# Designing a minibinder for the abscisic acid receptor PYL4

This site on the plant abscisic acid receptor PYL4 mixes nonpolar side chains with charged and polar ones, spread over a helix and neighbouring loops and strands. Burying nonpolar surface is generally favourable, while taking water away from a charge is costly, and a binder has to manage both with one fold.

Target sequence: MTSLSITWPICKKAVARHHEHAVGLNQCCSAVVQAVRAPVAAVWSVVRRFDQPQAYKRFVRRCDVVVGDGDVGTMREVSVVSGLPAATSTERLEILDDERHVLSFRVVGGDHRLANYRSVTTLHQDGGSGGGRTVVVESYVVDVPPGNTTEETRVFVDTIVRCNLQSLARTAQASSAAASGGQPVTK

Starting minibinder, 63 residues: SLEERLKKFPEEERKELEKAVLTLVGGDSEDAKEDAKLFKQLAAEIGIRAFLNLKETLFPAAA

Predicted structure:
């Protein structure tokens, strides 16, 4: 088994361990990092909604929870926008840690060929005054499809993840700006 | 620039790339344009033919 070990300066050791994936012979793994100009709580409020991936993920048309109630073991069925050929993805929540801001899920079925996909997303306060910035780290492991190289698969999946994390950043930053602008009118 | 990098590829491949990217991103909103830019950067990096093959492998057209 090959593993990916990610040592990010901002990750506490216990949280960084979630990004250590066991990578099988025909699998690949990677990680994508996204800076967000919003507090950790604001970003987490979006990420933690396993039942609402469409709140930030590009390509998601709707999400139906088919098993569970939002706790670990909850299963969602995600429908993609008509522009993608795959119709559904069935995904299971594996970790939801509100204290440490860790979310992990894995694909358990669907029409796409991202077989055995699993990911971990963690949020970290970017240092500096105010605590108004977050670094998001998302790592994954996935099977390499027959006929494709490991590098081709990795960079394609990295691009999908990056699209989603850029959308997360836009969503969280917009929500944070609105909250800041809602100060009391009284002086 | 991205545009210059893509012009190194045959025109037929560039036309296929535009069609495939439009299908992936599903429109022309500002978010879709940003996504399209990322996929075009990927295609320029790995080659347009490799990108098209991988897209079909991971997200095959419905029967």

All structures and binding outcomes described here come from computation, not measurement.

In the starting model, the binder's third and fourth helices and the following loop lie against the target. Each trial alters the best design so far, called the incumbent, and is compared with it.

## Trial 1: Ala32 to Gly

Problem: Binder Ala32, in helix 3, only grazes target Arg58. What happens when it becomes Gly?

Solution: Predicted affinity is about the same, and the incumbent stays. Gly32 still grazes Arg58, while binder Leu54 loses contact with target Thr153. The methyl group appears to contribute little.

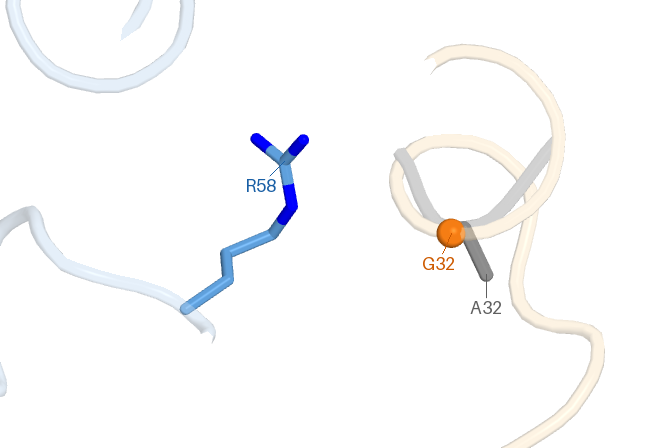
Ala32 to Gly beside target Arg58, with the old side chain in gray, the new residue in orange and the target in blue. The close-ups each come from a single predicted structure, whose polar contacts are dashed; a bond that most other predictions lack is treated as absent in the text.

## Trial 2: Phe51 to Glu

Problem: Binder Phe51, in helix 4, rests against target Phe156. How does Glu fare here?

Solution: Predicted affinity falls sharply, and Phe51 stays. The model finds no reliable binding arrangement. A likely cause is the exchange of aromatic packing for a charge beside a nonpolar ring.

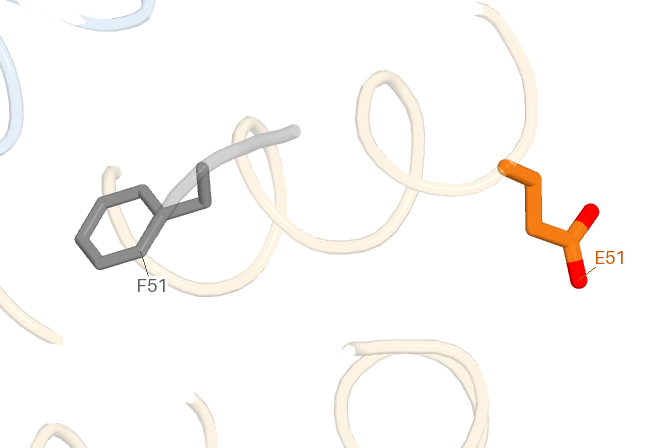
Phe51 to Glu, with the old binder laid onto the new pose.

## Trial 3: Leu24 to Asn

Problem: In helix 2, binder Leu24 lightly touches target Phe59. What does Asn do in its place?

Solution: Predicted affinity decreases, so the replacement is dropped. The binder sits differently, with Asn24 just reaching target Ser82 and Gly83. Leucine may help support the binder's fold or orientation.

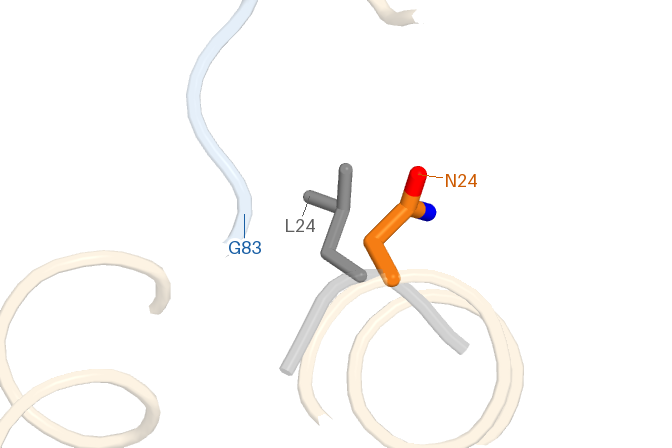
Leu24 to Asn near target Gly83, with the old binder overlaid on the new pose.

## Trial 4: Asp31 to Glu, Asp35 to Asn, Ala61 to Ser

Problem: In helix 3, binder Asp31 contacts target Arg58 and forms a salt bridge with Arg170. Binder Asp35 pairs with target Arg58 and touches Cys163, while binder loop residue Ala61 has no lasting contact. What if they become Glu, Asn and Ser, respectively?

Solution: Predicted affinity rises, and all three replacements enter the incumbent. Glu31 forms salt bridges with both arginines and a hydrogen bond to target Ser167. Asn35 keeps only Cys163, and Ser61 remains unengaged. Glutamate's longer reach is a plausible explanation, but no single replacement can be credited.

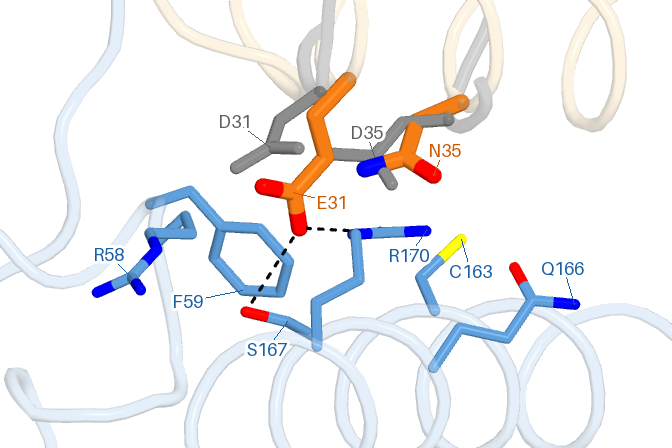
Asp31 to Glu and Asp35 to Asn among target Arg58, Cys163, Ser167 and Arg170.

## Trial 5: Arg49 to Lys

Problem: Binder Arg49, in helix 4, makes no consistent target contact. What follows from replacing it with Lys?

Solution: Predicted affinity holds roughly steady, and Arg49 stays. Lysine also finds no partner and keeps the positive charge, which probably explains the similar result.

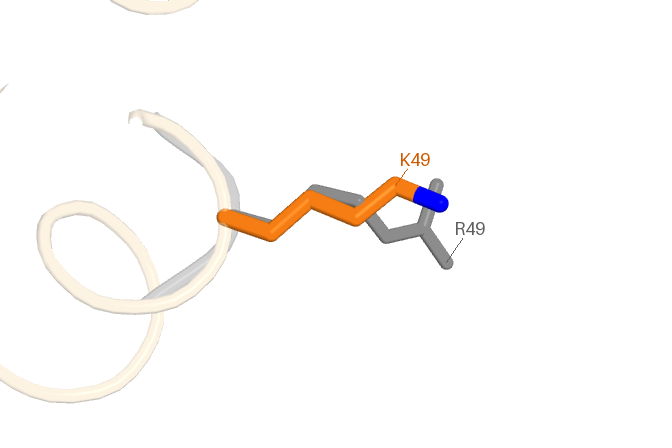
Arg49 to Lys on the binder.

## Trial 6: Leu54 to Phe

Problem: Binder Leu54, in helix 4, nestles among target Pro145, Asn148, Glu152, Thr153 and Phe156. How does Phe compare?

Solution: Predicted affinity falls steeply, leaving the incumbent in place. Phe54 keeps these neighbours except Pro145, but the binder shifts and its Glu31 loses the salt bridge to target Arg58. The ring seems too bulky to fit without moving the binder.

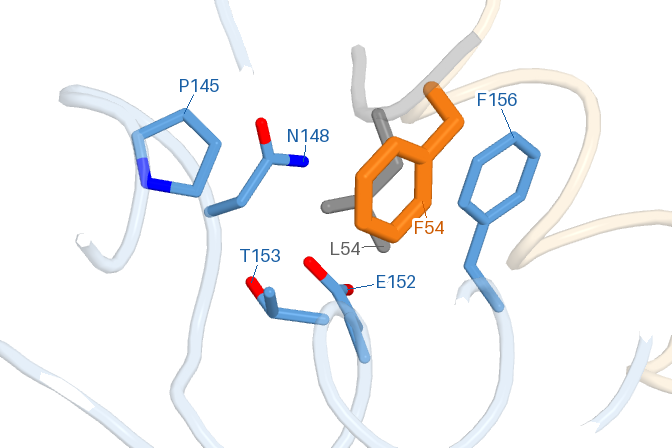
Leu54 to Phe among target Pro145, Asn148, Glu152, Thr153 and Phe156.

## Trial 7: Leu58 to Tyr

Problem: Binder Leu58, in helix 4, lies against target Leu114 and Phe156. What is the effect of Tyr?

Solution: There is little change in predicted affinity, so Leu58 stays. Tyr58 keeps both contacts and adds target Val157. The cost of placing a hydroxyl among nonpolar groups may cancel the extra packing.

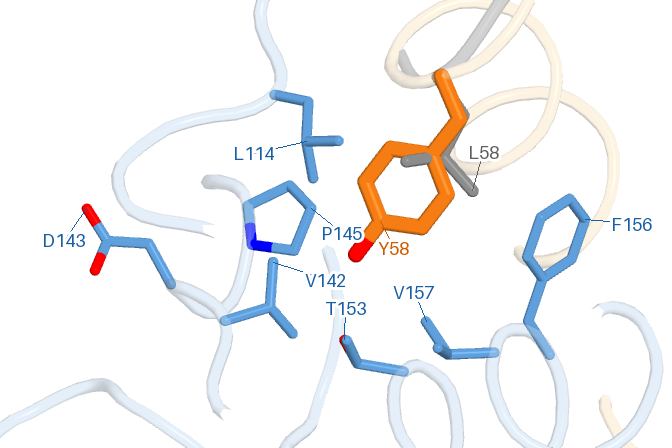
Leu58 to Tyr with target residues including Leu114, Phe156 and Val157.

## Trial 8: Ile46 to Pro

Problem: Binder Ile46, in helix 3, leans on target Glu152. What happens with Pro here?

Solution: Predicted affinity decreases greatly, and the replacement is discarded. The binder cannot be placed with confidence. Proline lacks the backbone NH used in helical hydrogen bonding, so it probably distorts the helix.

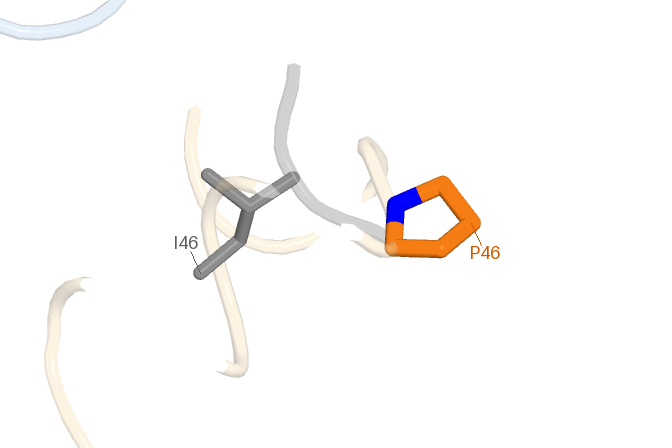
Ile46 to Pro, with the old binder superimposed on the new pose.

## Trial 9: Phe51 to Arg

Problem: Binder Phe51 meets target Phe156 from helix 4. How does positively charged Arg fare?

Solution: Predicted affinity falls far below the incumbent's, and Phe51 stays. No dependable complex emerges. Since Glu behaves likewise, the position probably needs nonpolar packing that neither charged residue supplies.

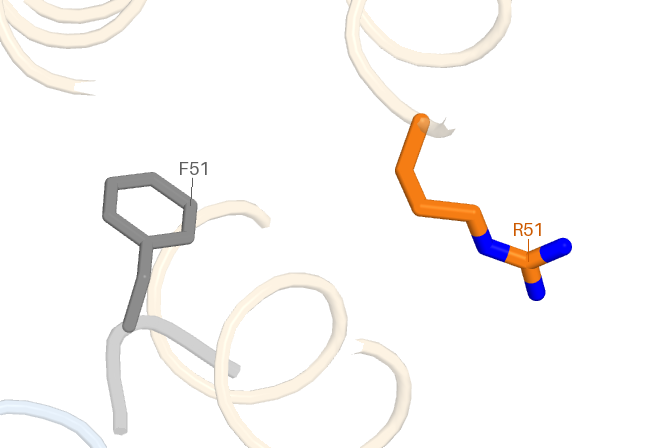
Phe51 to Arg, with the old binder laid over the new pose.

## Trial 10: Glu31 to Trp

Problem: Binder Glu31, in helix 3, pairs with target Arg58 and Arg170 and hydrogen-bonds to Ser167. What does Trp do here?

Solution: The result is a large decrease in predicted affinity, so Glu31 is retained. Trp31 lies against both arginines, but the salt bridges and hydrogen bond vanish. This suggests that contact alone cannot substitute for complementary charge.

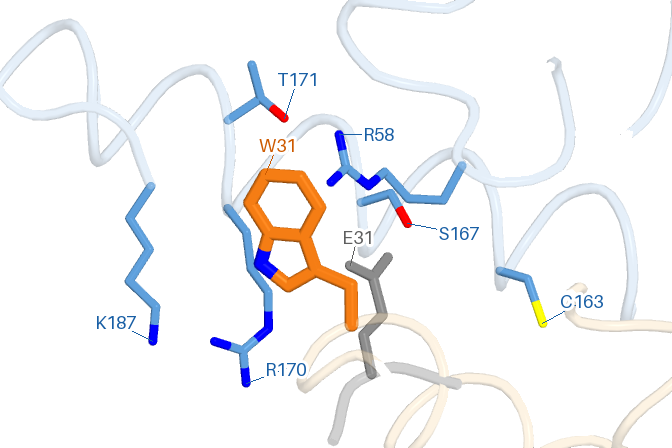
Glu31 to Trp near target Arg58, Ser167 and Arg170.

## Trial 11: Val25 to Arg, Leu54 to Ala, Ala62 to Leu

Problem: Binder Val25, in helix 2, has no lasting target contact. Binder Leu54 fills the patch around target Pro145 and Phe156, and binder loop residue Ala62 brushes target Pro85. What if they become Arg, Ala and Leu, respectively?

Solution: Predicted affinity falls sharply, and none is kept. The model settles on no trustworthy arrangement. Ala54 may leave a gap, or Arg25 may disturb the fold, but their effects cannot be separated.

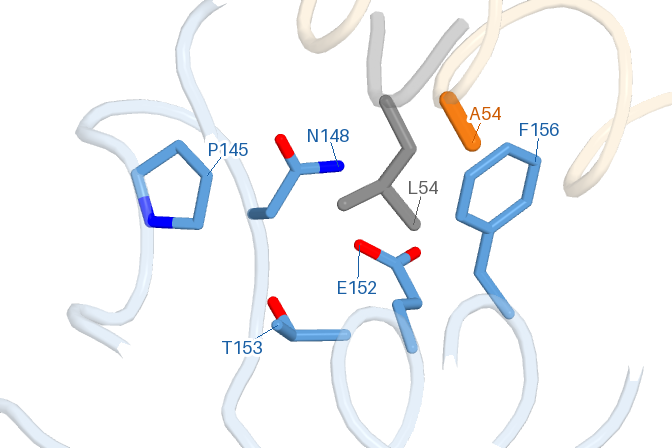
Leu54 to Ala among target Pro145, Asn148, Glu152, Thr153 and Phe156.

## Trial 12: Val25 to Ala, Ile46 to Met, Phe59 to Met

Problem: Binder Val25 has no regular target partner, Ile46 touches target Glu152, and the binder's loop residue Phe59 rests on target Val80 and Ile160. How do Ala, Met and Met fare in these places?

Solution: Predicted affinity decreases greatly, and the incumbent stands. With the binder's placement uncertain, contacts offer no explanation. All three replacements are nonpolar, so size or shape may matter at one or more positions.

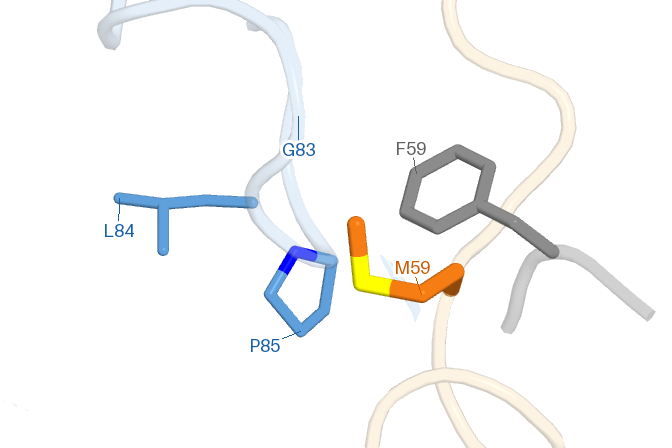
Binder Phe59 to Met near target Gly83, Leu84 and Pro85, with the old binder overlaid on the new pose.

## Trial 13: Leu24 to Phe, Leu42 to Phe, Phe51 to Trp

Problem: Binder Leu24 grazes target Phe59 and Val81. Binder Leu42, in helix 3, contacts target Val155 and Phe156, and binder Phe51 also meets Phe156. What if both leucines become Phe and Phe51 becomes Trp?

Solution: Predicted affinity falls a long way, and the set is dropped. Phe24 reaches target Phe59, Ser82 and Phe156, Phe42 keeps only Val155, and Trp51 stays on Phe156. Elsewhere, binder Ile46, Ala50 and Leu54 lose interactions with target Glu152, Asn148 and Pro145, respectively. The combined bulk may crowd the interface, though no one replacement can be blamed.

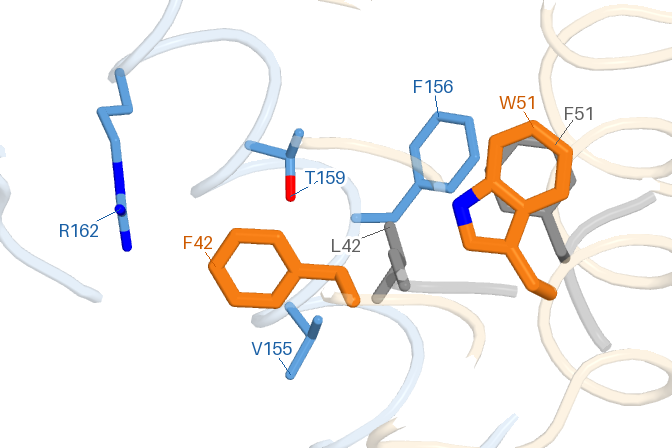
Leu42 to Phe and Phe51 to Trp beside target Val155, Phe156, Thr159 and Arg162.

## Trial 14: Leu58 to Phe

Problem: Binder Leu58 contacts target Leu114 and Phe156 from helix 4. What happens when it becomes Phe?

Solution: Predicted affinity increases, and Phe58 joins the incumbent. Like tyrosine, it keeps both contacts and adds target Val157. It probably gains that packing without the cost of burying a hydroxyl.

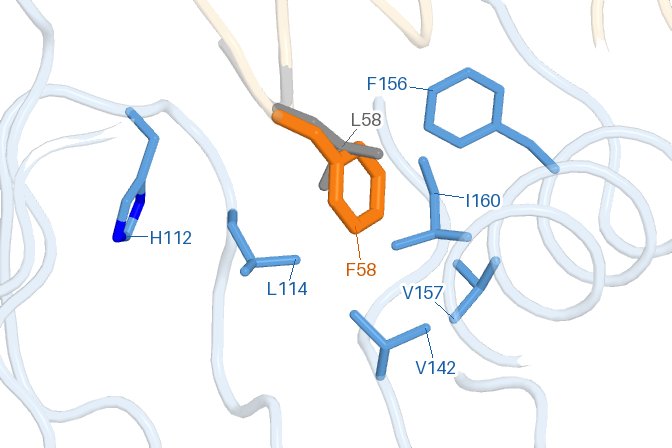
Leu58 to Phe with target residues including Leu114, Phe156 and Val157.

## Trial 15: Pro60 to Ser

Problem: Binder loop residue Pro60 sits against target Ala87 and His112. How does Ser compare?

Solution: Predicted affinity is essentially unchanged, and Pro60 stays. Ser60 only skims the target's loops, while binder Phe59 gains a backbone hydrogen bond with target Ala87. That bond may offset the looser packing.

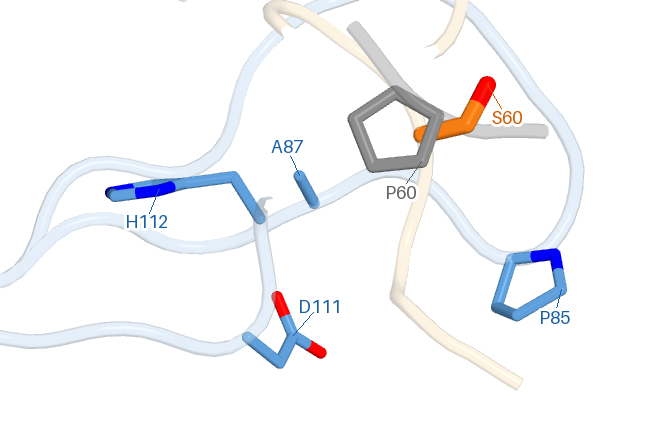
Pro60 to Ser near target Pro85, Ala87, Asp111 and His112.

## Trial 16: Pro60 to Asp

Problem: What if the same binder proline, against target Ala87 and His112, becomes Asp?

Solution: Predicted affinity stays about level, so the incumbent remains. Asp60 makes only glancing contacts. The backbone bond to Ala87 appears again, and binder Glu34 and Glu56 gain salt bridges with target Arg170 and Arg113. Proline's packing seems replaceable by interactions elsewhere.

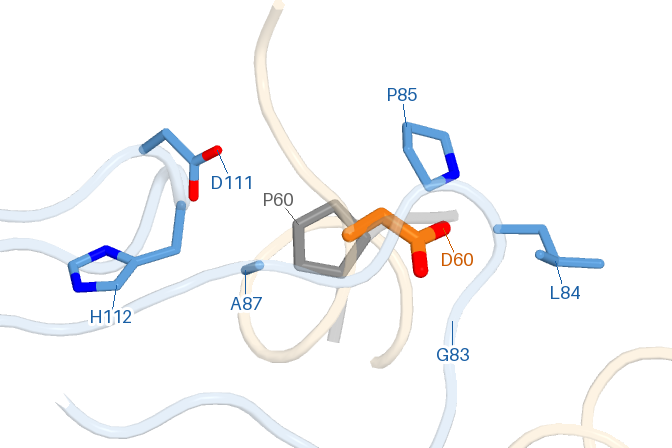
Pro60 to Asp with target residues including Pro85, Ala87, Asp111 and His112.

## Trial 17: Leu54 to Phe

Problem: With Phe58 now in the binder, Leu54 still contacts target Pro145, Asn148, Glu152, Thr153 and Phe156. How does Phe54 fare in this setting?

Solution: Predicted affinity again falls steeply, and Leu54 stays. Phe54 retains all these neighbours, yet the binder shifts and its Glu31 once more separates from target Arg58. A poor fit here apparently disturbs distant contacts.

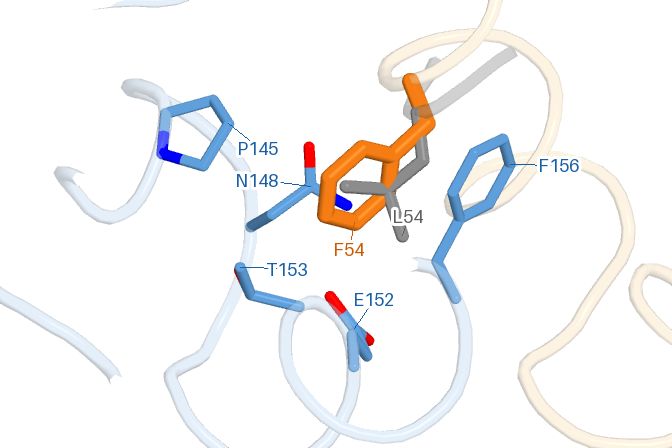
Leu54 to Phe beside target Pro145, Asn148, Glu152, Thr153 and Phe156.

## Trial 18: Leu42 to Ala

Problem: Binder Leu42, in helix 3, lies on target Val155 and Phe156. What is the effect of Ala?

Solution: Predicted affinity rises, and Ala42 is kept. It only brushes target Val155 and Thr159, but binder Leu38 gains contact with target Cys163, and binder Glu45 and Ile46 with Val155. The smaller side chain may let the helix settle closer.

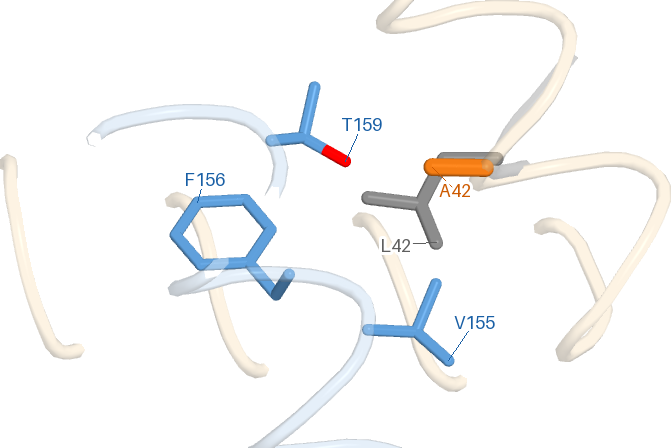
Leu42 to Ala beside target Val155, Phe156 and Thr159.

## The resulting design

The best design of the series comes from trial 18: SLEERLKKFPEEERKELEKAVLTLVGGDSEEAKENAKLFKQAAAEIGIRAFLNLKETFFPSAA

It carries Asp31 to Glu, Asp35 to Asn, Leu42 to Ala, Leu58 to Phe and Ala61 to Ser. Its predicted affinity is far above that of the start, and its interface is modelled with confidence.

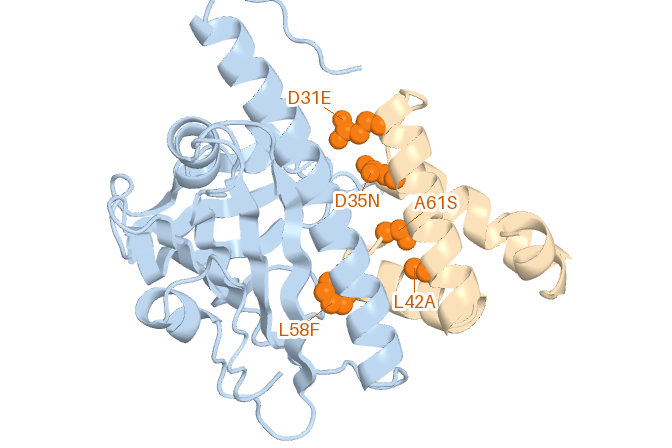
The whole final complex, with the target pale blue, the binder pale orange and side chains that differ from the start as orange spheres.

## What this target wants from a binder

The predictions favour a nonpolar cluster around target Phe156, with binder Phe51, Leu54 and Phe58 carrying much of it. Binder Phe39 and Phe59 extend the cluster toward target Ile160, although neither is varied alone. Alanine is preferred to leucine at binder position 42, apparently because it lets its neighbours reach the target helix.

At the charged edge, the models favour Glu at binder position 31, introduced together with Asn35 and Ser61, where it pairs with target Arg58 and Arg170. Binder positions 32, 49 and 60 tolerate the replacements tried.

To preserve predicted affinity, avoid a charge at binder position 51, Phe at 54, Trp at 31, Pro at 46 and Asn at 24, as well as enlarging 24, 42 and 51 together.